Shaping a minibinder for an acyl carrier protein

The surface to be covered lies on an acyl carrier protein from Phyllobacteriaceae. It consists of helices and neighbouring loops, with hydrophobic side chains set among polar and acidic ones.

The target sequence: MNAIDNARRIVAEATHTPLDQLPEEAGVDTLESWDSIAHVNIILAVEEASQTQLTPEAIVSIVSVRTIAEILDGKTGSND

The starting minibinder, 92 residues long: KKSFFDSLSPAEQEVLLILAPFLQKLKERLRSMKKGKIKDKKERKKEMKKVAKEAFKEFVEEYGFDFVDEEDDDSIGDALELFFSLFRALVA

All structures and outcomes here are model predictions, plausible but unmeasured. Each round mutates the best design so far, and only improvements are carried forward. Mutated residues belong to the binder, and the partners they touch belong to the target.

We begin with Leu17Ile/Lys49Leu/Phe87Met. Leu17 has no steady partner, Lys49 grazes Ile37, and Phe87, on the binder's third helix, rests against Val28, His39, Val60 and Val63. Is binding tighter, looser or the same? Far looser, the model predicts, and it cannot place the binder reliably. Losing the aromatic ring is the likeliest cause.

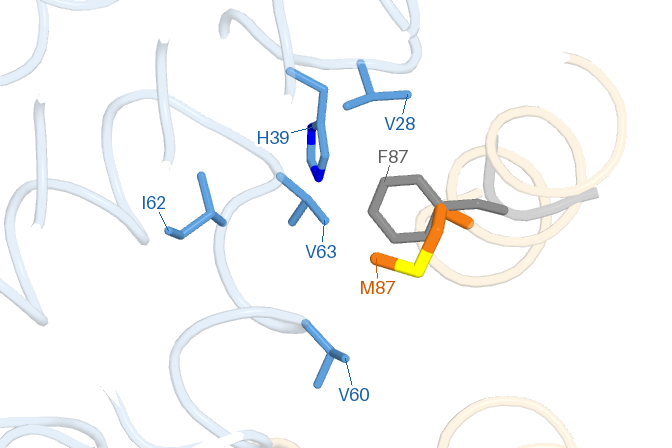
Phe87Met, with the old side chain gray, the new one orange, and target Val28, His39, Val60 and Val63 blue. Only one of the repeated predictions is pictured each time, with dashes for its possible hydrogen bonds; the text goes by what most predictions agree on, which may be fewer bonds.

In the first helix, Ala20 touches Pro56 and Leu23 touches Ile59, while in the third, Phe84 covers Val28, Trp34, Asp35, Ser36 and His39. Where does Ala20Leu/Leu23Lys/Phe84His land relative to the starting design? Far below it in prediction, with no dependable complex. Burying a charge at 23, or shrinking the ring at 84, may be responsible.

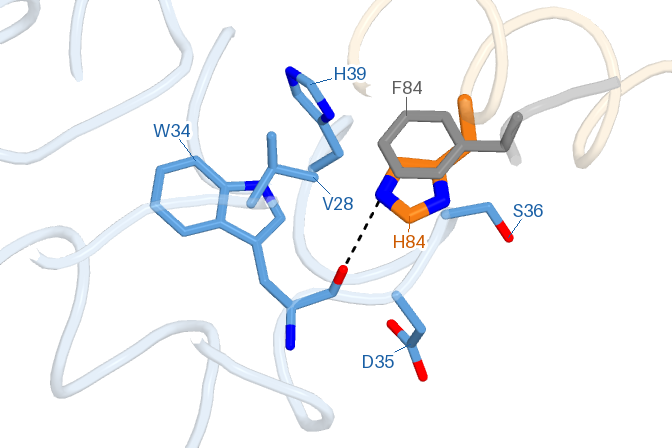
Phe84His beside target Trp34, Asp35, Ser36 and His39.

What does Phe84Trp/Phe87Tyr, which replaces both of those rings around target His39, do to binding? Predicted binding strengthens, and both mutations are kept. Trp84 hydrogen-bonds to the backbone of Trp34, and Tyr87 to that of Val60. The pair probably succeeds by adding polar anchors while preserving aromatic packing.

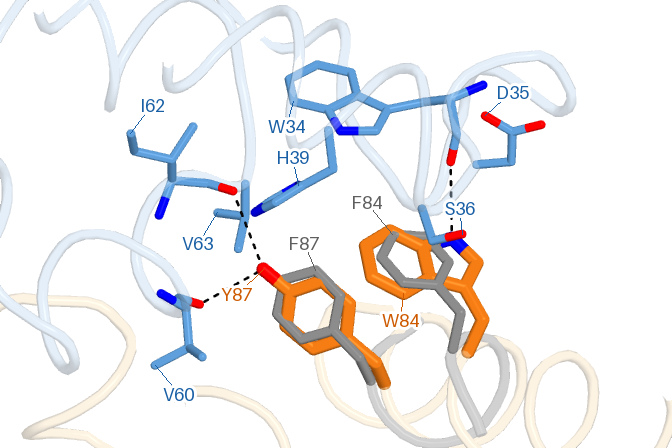
Phe84Trp/Phe87Tyr with target Trp34, His39 and Val60.

Now take Ala20Gln/Leu26Val, where Ala20 meets Pro56 and Leu26 lies against Ser36 and Val40. Tighter, looser or unchanged? Much looser by prediction, with no settled placement. Glutamine may be too polar for its spot, or valine too short to reach.

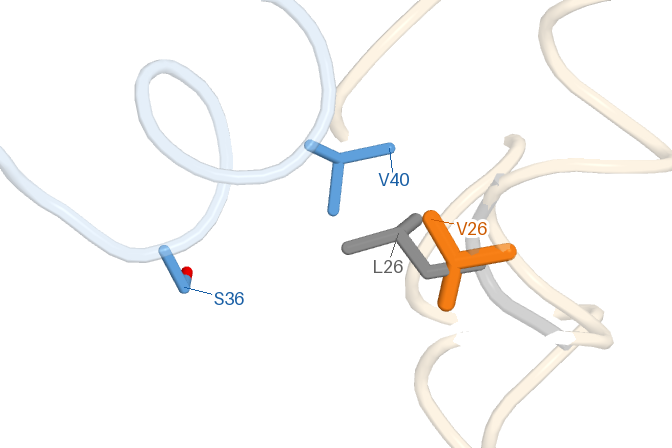
Leu26Val near target Ser36 and Val40.

Tyr87Leu/Val91Lys replaces the tyrosine bonded to Val60 and a valine touching Val28, Asp29 and Val63. How does it compare with the best design so far? It is predicted to fall far below. Lys91 gains a salt bridge to Asp29, but that apparently cannot repay the loss of the ring and its hydrogen bond.

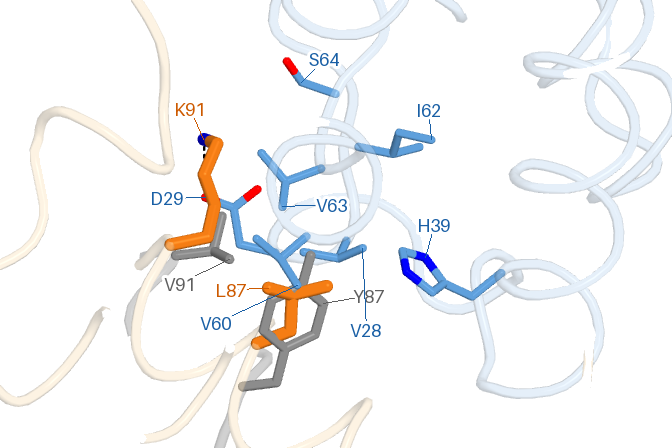
Tyr87Leu/Val91Lys with target Val28, Asp29, Val60 and Val63.

Phe4, in the binder's opening loop, lies on Ser61 and Val63, and Arg88 hydrogen-bonds to the backbone of target Val28, Leu31 and Trp34. What follows from Phe4Met/Arg88Leu? Modelled binding becomes much weaker, and no convincing complex forms. Leucine's side chain cannot donate hydrogen bonds, which plausibly contributes.

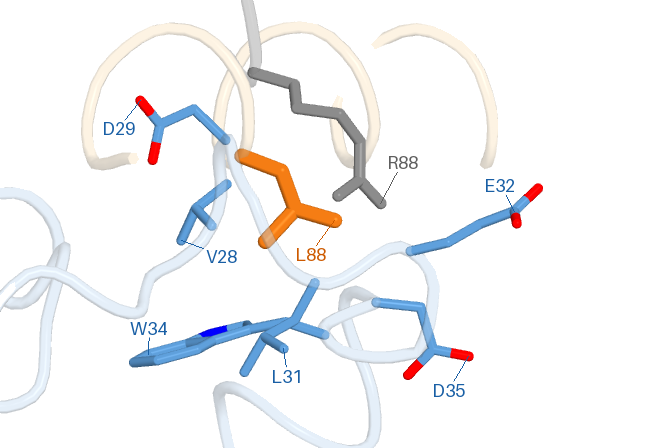
Arg88Leu, overlaid on the earlier design's pose, with target Val28, Leu31 and Trp34.

Trp84 is bonded to target Trp34, while the terminal Ala92 only brushes Asp29. What is your verdict on Trp84His/Ala92Lys? Looser, the model says. Histidine keeps the backbone bond but loses His39, and Lys92 still only brushes Asp29. The larger ring therefore seems to offer more than a hydrogen bond.

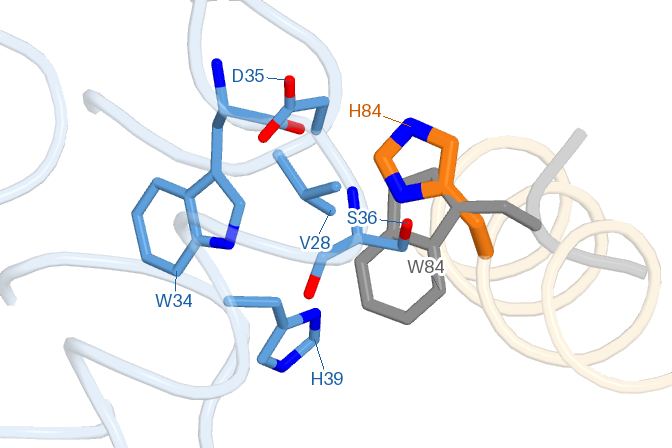
Trp84His among target Val28, Trp34, Asp35 and His39.

Phe5 leans on Glu57 and Val60, and Lys27 stretches over Val40 and Leu44 to a salt bridge with Glu47. Where would you place Phe5Tyr/Lys27Gln? The prediction puts it far below the best design so far, without a trustworthy docking. Neutral glutamine cannot form the bridge, though the tyrosine may share the blame.

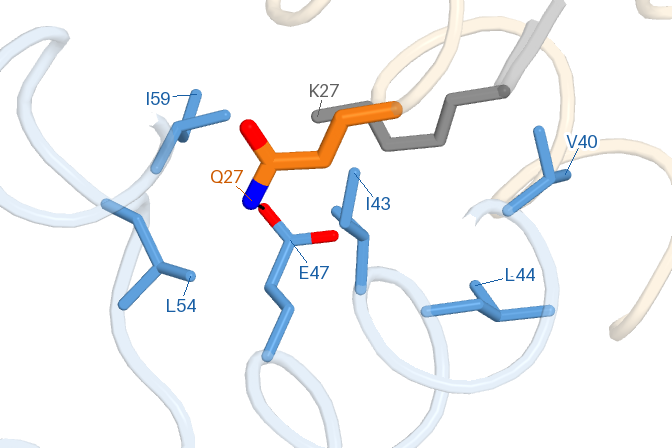
Lys27Gln facing target Val40, Leu44 and Glu47.

Lys1Ser/Arg88Lys changes a residue with no steady partner and the arginine that holds the target's backbone. What happens to binding? It is predicted to strengthen, so both mutations stay. Lys88 bonds to the same target Val28, Leu31 and Trp34, and Ser1 finds no lasting partner at this stage. The contacts do not explain the gain.

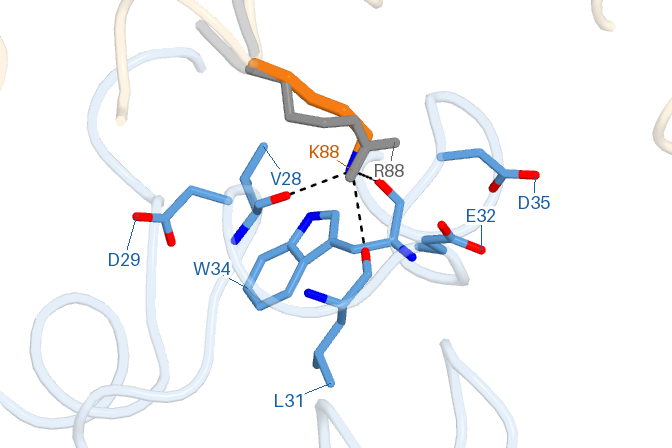
Arg88Lys beside target Val28, Leu31 and Trp34.

Consider Lys45Arg/Met48Gln/Leu82Val. Met48, in the second helix, touches Ile37, while the other two have no regular contact. Tighter, looser or the same? Tighter in the model, and all three are carried forward. Arg45 forms a salt bridge with Asp35, Gln48 still meets Ile37, and Val82 remains unengaged. The new charge pair is the likely benefit, although it is not tested alone.

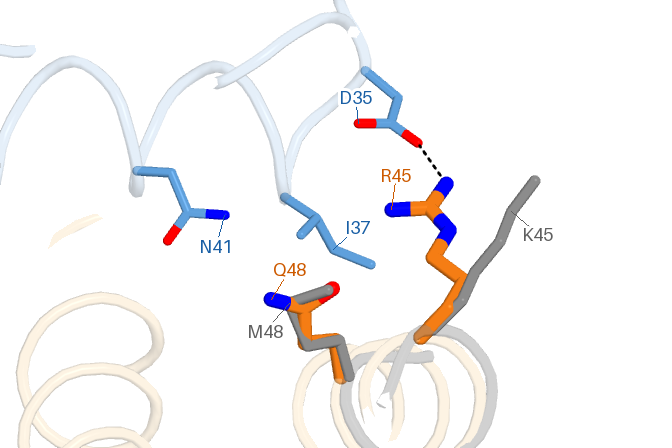
Lys45Arg/Met48Gln with target Asp35, Ile37 and Asn41.

Ala52 sits against Ile37, and Leu80 skims Ser36. Does Ala52Phe/Leu80Ser land above, below or level with the best design so far? Far below, as computed. Phe52 reaches both Ser36 and Ile37, while Ser80 loses touch. The ring may crowd a snug site, or serine may weaken the binder's own packing.

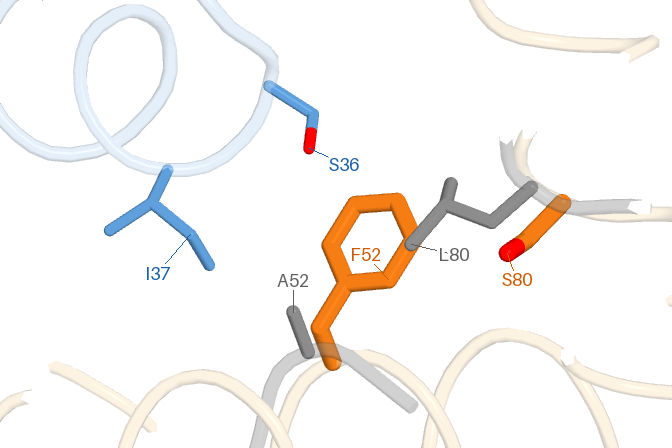
Ala52Phe/Leu80Ser near target Ser36 and Ile37.

Leu17 now contacts Pro56 and Glu57, Phe5 still covers Glu57 and Val60, and Leu80 skims Ser36. How does Phe5Tyr/Leu17Ile/Leu80Tyr affect binding? Predicted binding weakens greatly. Tyr80 gains a hydrogen bond to Ser36, but Tyr5 hardly reaches its partners and Ile17 disengages. Lost packing around Glu57 probably outweighs the new bond.

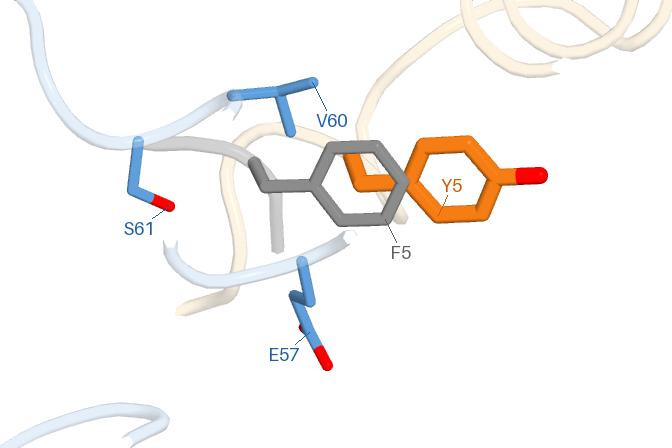
Phe5Tyr beside target Glu57, Val60 and Ser61.

Ser3 touches Thr76, Leu30 touches Val40, and Lys34 grazes Asn41 and Leu44. Does Ser3Ala/Leu30Ile/Lys34Arg tighten binding, loosen it or leave it alone? It loosens predicted binding. Ala3 lets go of Thr76, yet Ile30 adds Leu44 and Arg34 forms a salt bridge with target Glu48. These contacts give no clear reason for the decline.

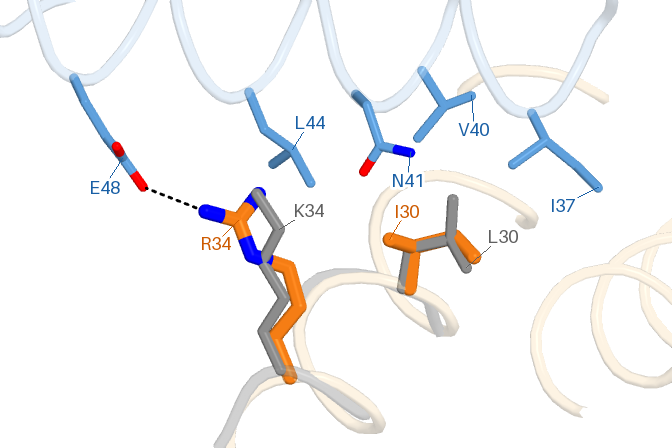
Leu30Ile/Lys34Arg with target Val40, Leu44 and Glu48.

Ala20 meets Pro56, and Leu23 now spans His39, Val40 and Ile59. Where does Ala20Leu/Leu23Phe stand? About level with the best design so far in prediction, so it is not adopted. The binder shifts, with Leu20 on Pro56 and Phe23 on His39 and Val40. Extra hydrophobic bulk seems tolerable here, which suggests that Leu20 alone does not explain the second round.

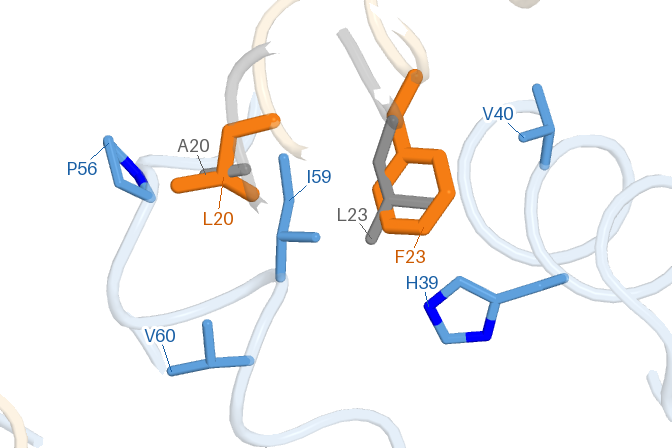
Ala20Leu/Leu23Phe against target His39, Val40, Pro56 and Ile59.

Phe5Leu/Pro21Lys alters the ring on Glu57 and Val60, plus a proline with no steady partner. What is the consequence? Much weaker computed binding. Leu5 merely brushes Val60, Lys21 brushes Pro56, and the binder's Phe4 loses Ser61 and Val63. Phe5 may hold the whole opening loop in place.

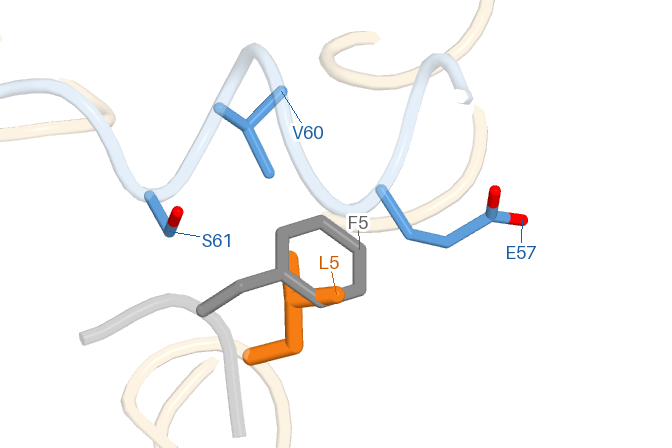
Phe5Leu near target Glu57, Val60 and Ser61.

Phe4 rests on Ser61 and Val63, and Phe22 on Ser36. Is Phe4Asn/Phe22Thr tighter, looser or the same? Far looser, by prediction. Neither new residue keeps a steady contact, and the binder moves on the target. Smaller polar side chains presumably cannot cover what the rings do.

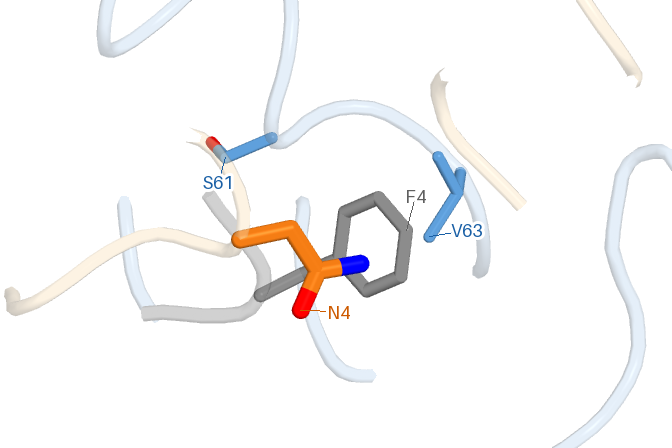
Phe4Asn with target Ser61 and Val63.

Phe5Lys/Lys34Arg/Lys37Gly changes the ring beside Glu57 and Val60, the lysine grazing Asn41 and Leu44, and an unengaged loop lysine. Where does it land? Far below the best design so far, the model says. Arg34 again pairs with target Glu48, but Lys5 finds no partner and the binder's Phe4 comes away. Position 5 apparently needs packing more than a charge opposite Glu57.

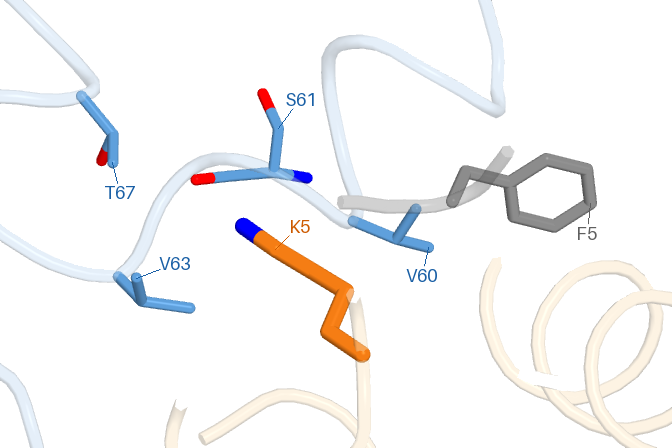
Phe5Lys, with the old binder overlaid on the new pose, near target Val60, Ser61 and Val63.

Arg31 lies on Leu44 and pairs with Glu47, Ala52 meets Ile37, and Tyr87 bonds to Val60. What does Arg31Asn/Ala52Val/Tyr87Trp do to binding? It becomes much weaker in prediction. Trp87 keeps the backbone bond and Val52 keeps Ile37, but Asn31 retains only Leu44. The lost salt bridge is a reasonable suspect, as is added bulk at 52 or 87.

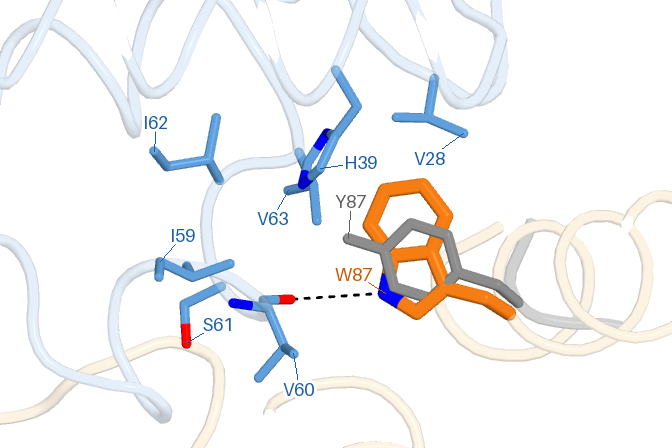
Tyr87Trp among target Val28, His39, Val60 and Val63.

The best design overall comes from the tenth round. It carries Lys1Ser/Lys45Arg/Met48Gln/Leu82Val/Phe84Trp/Phe87Tyr/Arg88Lys and is predicted to be far better than the start, with a confidently modelled interface.

Its sequence: SKSFFDSLSPAEQEVLLILAPFLQKLKERLRSMKKGKIKDKKERRKEQKKVAKEAFKEFVEEYGFDFVDEEDDDSIGDALEVFWSLYKALVA

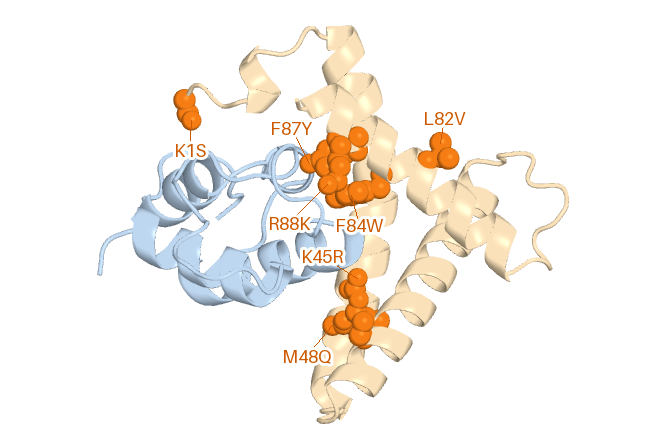
The final complex, with the target pale blue, the binder pale orange, and side chains that differ from the start as orange spheres.

So what does this target want? The predictions favor aromatic side chains that also hydrogen-bond to its backbone, tryptophan at binder position 84 and tyrosine at 87, with lysine at 88 holding the target's loop from Val28 to Trp34. They favor phenylalanines at 4 and 5 over the target's Glu57 to Val63 stretch, and hydrophobic residues at 23, 26 and 30 around its Val40. Positive charges suit 27 and 31, facing Glu47, and 45, facing Asp35, while alanine suits 52, beside Ile37.

Because the mutations come in groups, each warning is an inference. The predictions discourage shrinking the interface rings, removing the charges at 27, 31 or 88, enlarging 52, and giving up established packing for a new salt bridge or hydrogen bond at the edge.